Side-chain changes in a minibinder against a Listeria booriae HTH crp-type domain-containing protein

The starting design was a helical minibinder of 84 residues: MREEFDDYFKEQYQFAESLEGEAREEFLEATEDAFNFGDDLFNERGDEMDQEFIDEDLEMYKEYEEKREALLEKYGLFELETAN

Its target was an HTH crp-type domain-containing protein from Listeria booriae, or possibly one domain of it: MSENHFFPDFTQQTDLMELLRGAVGFSDFSHEQRIKKGETFTRENISNFLFRIESGTVQFGYIKDRQFIFQFFLQPGDFLTLPEYSEDLPAEGCYIALNDVSGWVVDMAFVQEVLNERDPKNYIMMEHFLRTRRKFFRASIRANLEAKQRVYFCILILIEIGFRQSKNSVELPEFVTHDVLATMANVSKSLVLSVVKFLRESEMLASNKKPWVILDLNRYMLLMAEERIPTKSAV

Here is the predicted structure of the unmutated complex.
């Protein structure tokens, strides 16, 4: 299949790690690292290192009025940090591990040397920035939806990172709860309960199943069209 | 039974969400603990829920109602006229 419906155009994080593993000195400038579920950290805590996620999921966002404002997920193959030379975010980035996370920590100077030698045109970094730009654009779209539509959009995001069980059903990630969904959508728990109830009653969502399962993906996508919710992936 | 559970906790969350400050945080925490316990039971048992679940659910509701009543007294609140 060449139409990219199920394959992101760019998986530069995987390509960067292949370059790093193949470079002389990798074992001297890298180590494996674990992050426990619920651990919270800021960009300042990790800015001197590249962190590549190998397993687990991290939510990225920022703090406003003591509330975490969700932006997007970071998945296996993603990087929490990349080489950067400026502070271009208008608020302090905040990372929260949704489950146990493992990954590789690589010295930033080593990463820069490998990139300068092996990717002199900066294609790897450009592809990463384009992926991140698309993720922020999707966050902006979500923020401008009505509250119920925000919940639908967030479930669509979860479907995209879920596990396909059949051509018409998807198991959502194990970390999905009503609380996670309310946080992603920036809505009340009571509204999430109302939306989930509707999806269960219409048999689009399994009633008594964890991890959550979308029973009828085709029907869910029709609902997205009826609600005029953009469905293009941010991958 | 799932629908009744969800409707009950939707109302509990609506009450907690109408509060502000420390009261809001404490009511939300208590509501979340009780909701998660019951939601986990439904997800583990599926549609095969029976009398044993009802007994366990009743015990959790009793614990939750005791904590909720203590919070109502702590903050000088009275029970709302919504169904429990």

All structures and binding outcomes here were predicted from computer models of the interface, and none was measured.

Binder helix 1 lay along the target from Ser188 to Glu201, pairing acidic side chains with the target's Lys197 and Arg200 and covering its Leu193. Helix 2 also met Leu193, and reached the target's His178, Lys189 and the loop from Asn208 to Lys210. Each mutant was made from, and compared with, the best design up to that point, called the working design.

1. Glu3Ser shortened a helix 1 residue that formed a salt bridge with target Lys197 but also lay near the like-charged target Glu201. The mutant scored far below the working design. It had no reliable docking position, which suggested that the salt bridge mattered in this sequence.

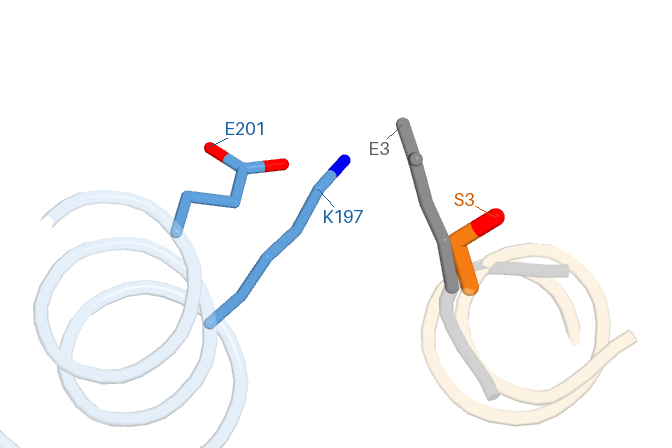
Glu3Ser overlaid on the earlier pose, with the old side chain in gray, the new one in orange, and target Lys197 and Glu201 in blue. Only one of the repeated predictions is pictured each time, with dashes for its possible hydrogen bonds; the text goes by what most predictions agree on, which may be fewer bonds.

2. Leu77Glu put a charge on helix 4, where the leucine had no steady contact with the target. The predicted loss was large, and the binder could not be placed with confidence. Interface contacts did not explain this, though the leucine may have supported the binder's own fold.

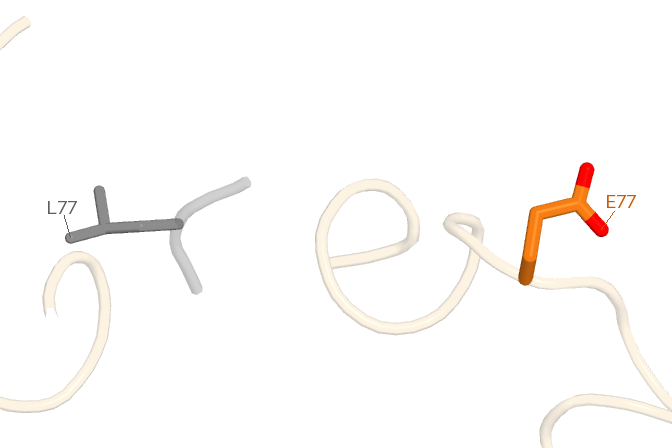
Leu77Glu overlaid on the earlier pose, with no target residue close enough to draw.

3. Tyr13Met replaced a helix 1 ring that rested against target Lys189, Ser190 and Leu193. This mutant was predicted to bind much more weakly and had no dependable pose. A flexible methionine probably could not cover that patch as the broad ring had.

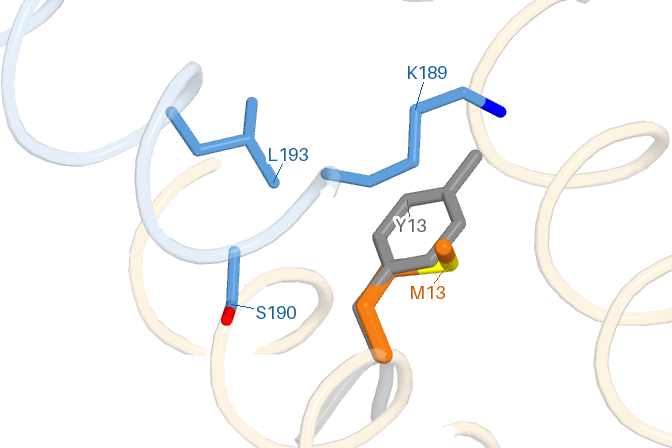
Tyr13Met on the earlier pose, beside target Lys189, Ser190 and Leu193.

4. Glu3Gln kept the length of the side chain that paired with target Lys197 but removed its charge. It scored below the working design, and its placement was uncertain. The loss was smaller than with serine, perhaps because glutamine could still reach the lysine.

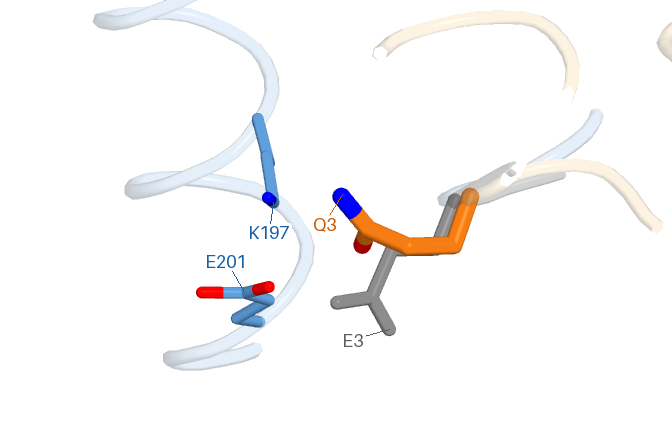
Glu3Gln on the earlier pose, with target Lys197 and Glu201.

5. Phe9Leu altered a helix 1 residue that only grazed target Leu193. A large predicted loss followed, with no trustworthy pose. So slight a contact hardly accounted for it, and the ring may instead have braced the binder's helices.

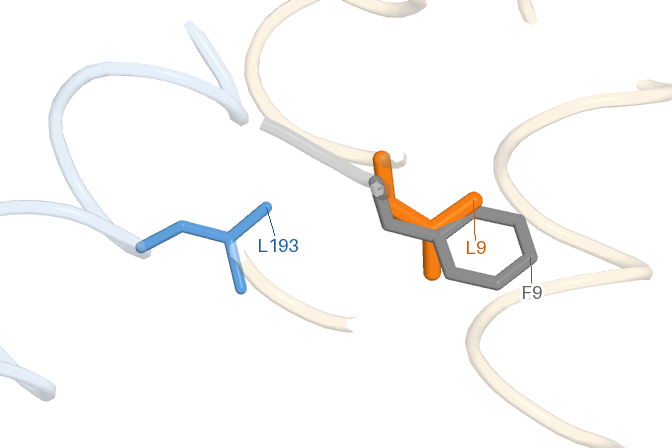
Phe9Leu on the earlier pose, near target Leu193.

6. Glu17Tyr exchanged a helix 1 glutamate that lay against target Ser188 and hydrogen-bonded to the Ser190 side chain and the backbone of Lys189 and Ser190. Predicted binding weakened, and no clear pose emerged. A bulky, neutral phenol was probably a poor substitute for a carboxylate accepting several hydrogen bonds at once.

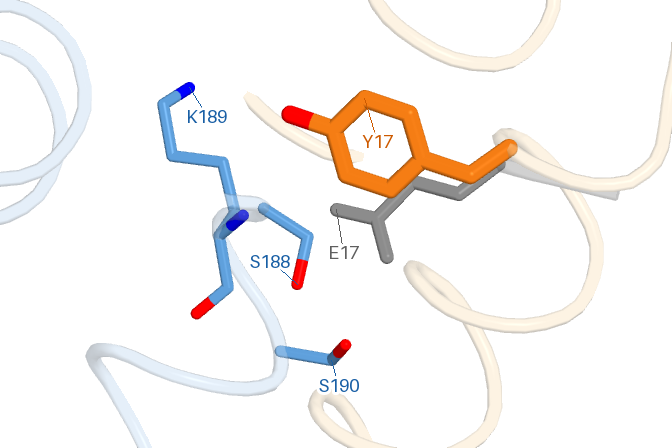
Glu17Tyr on the earlier pose, with target Ser188, Lys189 and Ser190.

7. Phe42Met changed a helix 2 ring that leaned on target Asn208. The mutant scored far below the working design and could not be docked reliably. The rigid ring may have offered packing, against the loop or within the binder, that methionine lacked.

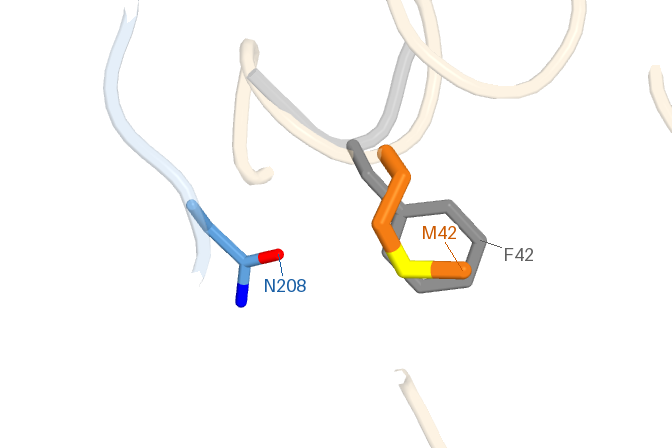
Phe42Met on the earlier pose, next to target Asn208.

8. Phe35Trp enlarged the helix 2 ring that touched target His178 and Leu193. It scored about level with the working design and was not kept. The binder adopted a different pose, in which Trp35 had no consistent target contact. The larger ring possibly did not fit the original site.

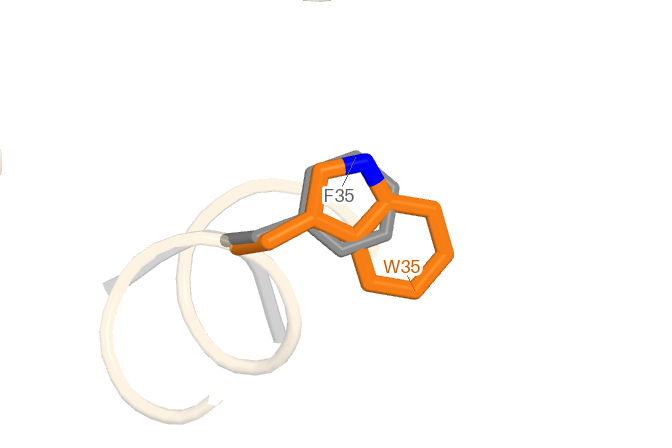
Phe35Trp with the old binder laid onto the new pose and no target residue close enough to draw.

9. Lys10Ile replaced a helix 1 lysine that lay over target Ser190 and Leu193 and hydrogen-bonded to Ser194. The mutant was predicted to bind much more tightly and became the working design. Ile10 packed against Leu193, and binder Asn43 gained a backbone-to-backbone hydrogen bond with target Asn208. Binder Arg2 lost its hydrogen bond to Asn208, and Glu3 no longer rested on target Lys197. Isoleucine likely suited the hydrophobic leucine while removing a positive charge from beside an already basic surface.

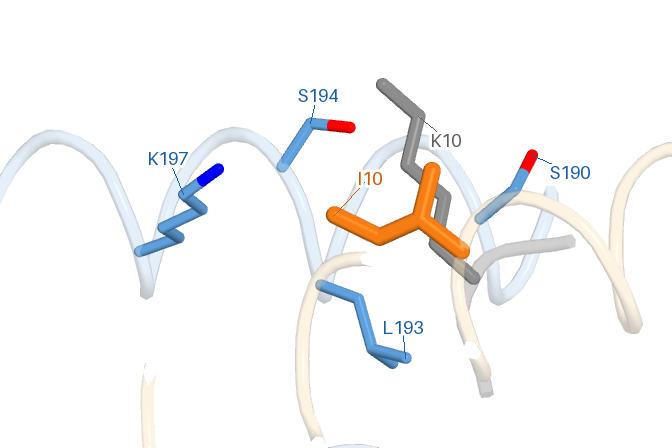
Lys10Ile with target Ser190, Leu193, Ser194 and Lys197.

10. Glu17Thr put a short, neutral side chain in place of the glutamate bonded to target Lys189 and Ser190. It scored far below the new working design, without a dependable pose. Threonine presumably lacked both the reach and the charge for those hydrogen bonds.

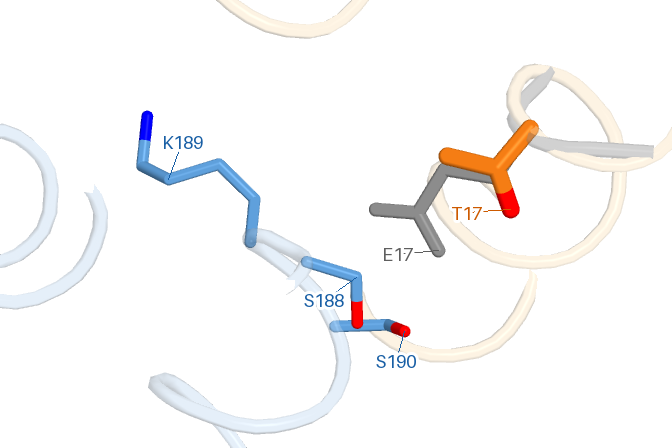
Glu17Thr on the earlier pose, beside target Ser188, Lys189 and Ser190.

11. Glu17Asp kept the carboxylate that bonded to target Lys189 and Ser190 but shortened its stem by one carbon. The predicted loss was again large. Asp17 only brushed target Ser188 and Ser190, and the hydrogen bonds were gone. Taken with tyrosine and threonine, this suggested that the site needed a carboxylate at glutamate's length.

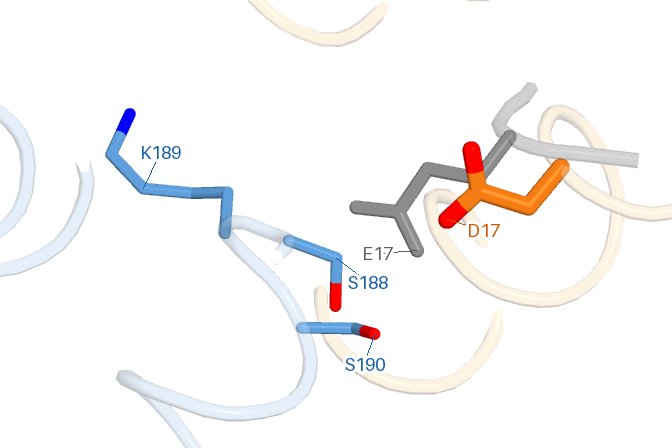
Glu17Asp with target Ser188, Lys189 and Ser190.

12. Phe9Pro placed proline in helix 1, where the phenylalanine had lightly touched target Leu193. The mutant was predicted to bind far more weakly, and its pose was unresolved. Proline tends to disrupt helices, but leucine had also fared badly, so losing the ring may have been the shared cause.

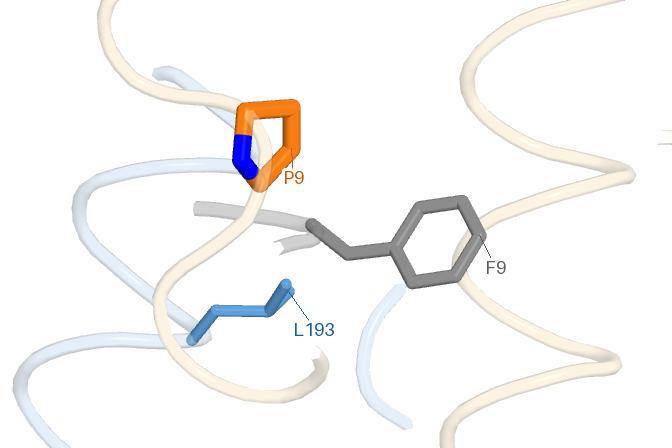
Phe9Pro on the earlier pose, near target Leu193.

13. Glu48Asp shortened a helix 2 residue with no lasting target contact. Predicted binding was essentially unchanged, and the mutation was not carried forward. Asp48 likewise had no steady partner, which probably explained the tolerance.

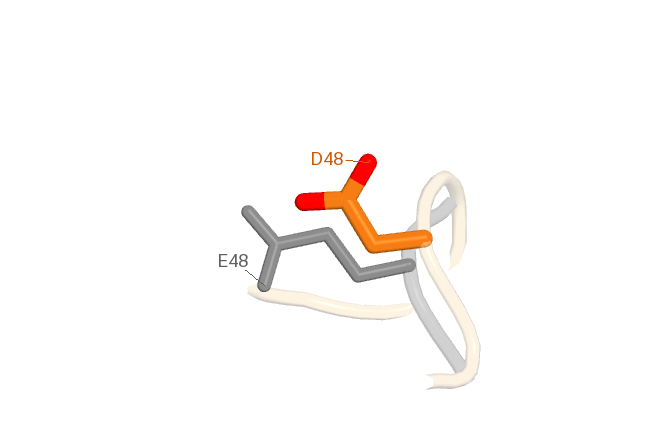
Glu48Asp, with no target residue near enough to show.

14. Glu3Ser was tried again, now alongside Ile10, where Glu3 lacked its salt bridge to target Lys197 but still sat near target Glu201. The mutant scored above the working design and replaced it. Ser3 hydrogen-bonded to Glu201. Binder Arg2 regained its bond to target Asn208, Asp6 packed against target Lys197 and Ile10 against target Ser194, while Asn43 lost its backbone bond to Asn208. With no salt bridge left to sacrifice, serine apparently traded a repulsion for a hydrogen bond, which would explain the reversal from the first mutant.

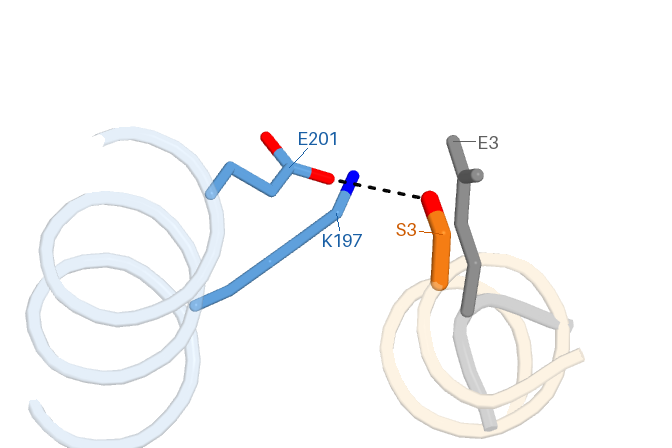
Glu3Ser with target Lys197 and Glu201.

15. Gln14Glu added a charge at a helix 1 position in marginal contact with target Ser190. It scored about the same as the working design, which kept its glutamine. Glu14 touched Ser190 just as lightly, so the position seemed peripheral.

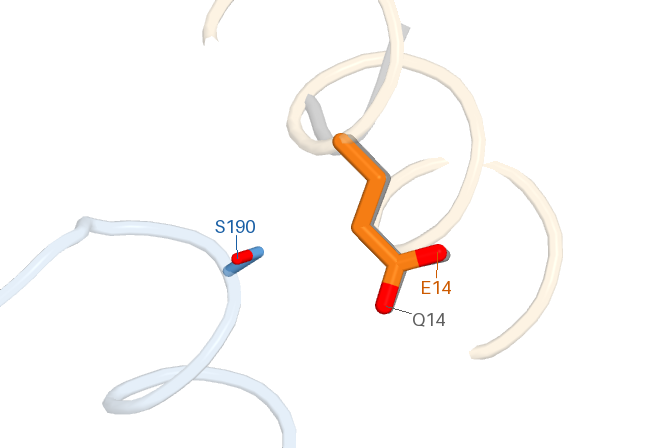
Gln14Glu beside target Ser190.

16. Asp57Met swapped an acid for a hydrophobic residue on helix 3, at a position without steady target contact. The result was a predicted gain, and this mutant became the working design. Met57 did not engage the target either, but contacts shifted elsewhere. Binder Asp47 gained a salt bridge with target Lys209, and Arg2 packed against target Arg200. Binder Asn43 moved its hydrogen bond from the backbone of target Lys209 to that of Lys210, and both it and Phe42 stopped packing against target Asn208. The effect was presumably indirect, perhaps through altered packing among the binder's helices.

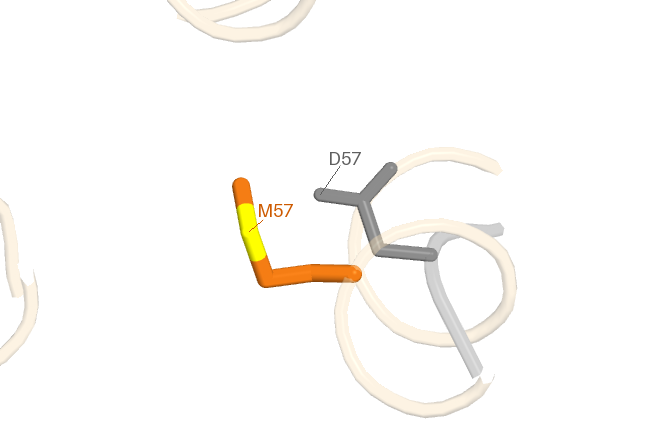
Asp57Met, with no target residue close enough to draw.

17. Phe35Leu removed the helix 2 ring that spanned target His178 and Leu193. The mutant scored far below the working design. Leu35 still met Leu193 but no longer His178, and a new hydrogen bond from binder Asp39 to that histidine did not compensate. Phenylalanine seemed to be the size that fitted this pose, since leucine fell short and tryptophan had scored level only in another pose.

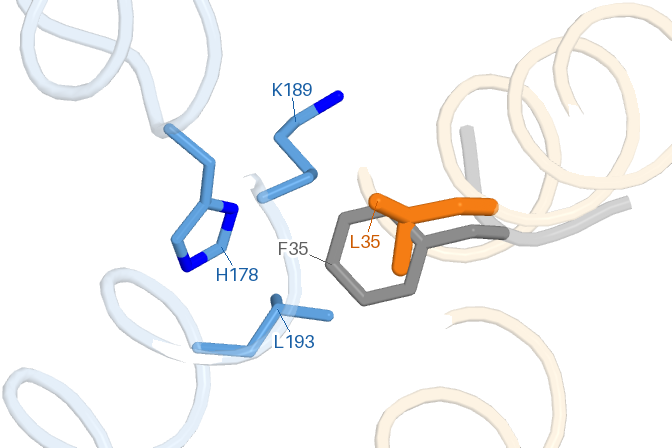
Phe35Leu with target His178, Lys189 and Leu193.

18. Asp39Tyr introduced a ring on helix 2, where the aspartate had just skimmed target His178. The mutant was predicted to bind more weakly and was set aside. Tyr39 packed against His178 and hydrogen-bonded to the backbone of target Ser207. These added contacts did not explain the loss, although crowding or the removal of a negative charge may have outweighed them.

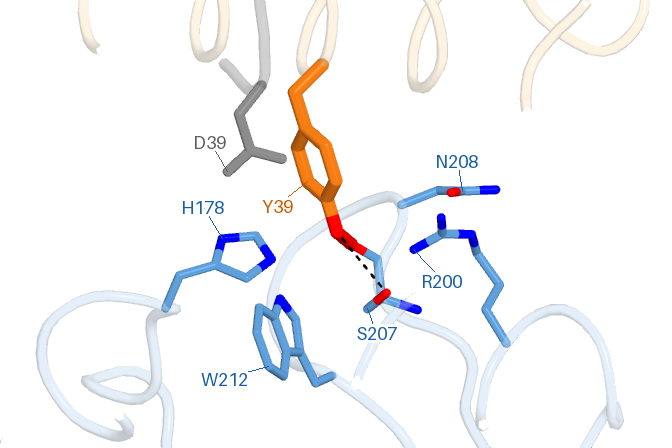
Asp39Tyr with target His178, Arg200, Ser207, Asn208 and Trp212.

The best design overall was Glu3Ser/Lys10Ile/Asp57Met, which scored far above the start and had a confidently predicted interface: MRSEFDDYFIEQYQFAESLEGEAREEFLEATEDAFNFGDDLFNERGDEMDQEFIDEMLEMYKEYEEKREALLEKYGLFELETAN

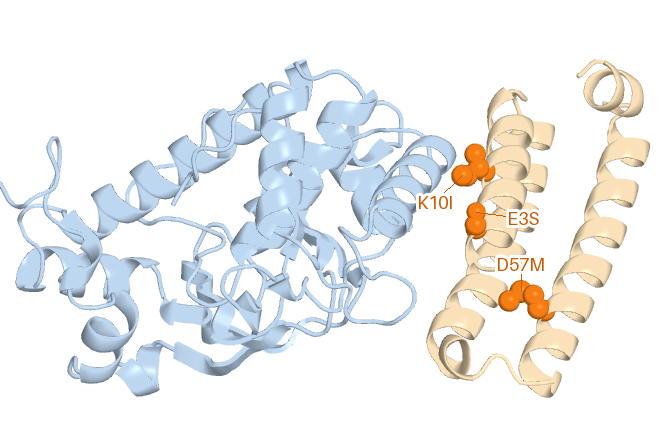
The final complex, with the target in pale blue, the binder in pale orange, and the side chains changed by Glu3Ser/Lys10Ile/Asp57Met as orange spheres.

The predictions favored a binder that surrounded target Leu193 with hydrophobic side chains: isoleucine at position 10, tyrosine at 13 and phenylalanine at 35, the last also reaching target His178. They favored a full-length glutamate at 17 for hydrogen bonds to target Lys189 and Ser190 and, once Ile10 was present, a small hydrogen-bond donor at 3 facing target Glu201. Around this center, binder Asp6, Asp7, Glu32 and Asp47 paired with target Arg200, Lys197, Lys189 and Lys209 respectively, although no mutant tested those pairs directly.

The predictions also favored binder Phe9, Met57 and Leu77 despite little or no target contact, and phenylalanine over methionine at 42 in the starting sequence. The changes to avoid were trading the rings at 9, 13, 35 or 42 for nonaromatic side chains, shortening or replacing Glu17, returning lysine to 10, and placing tyrosine at 39 or glutamate at 77.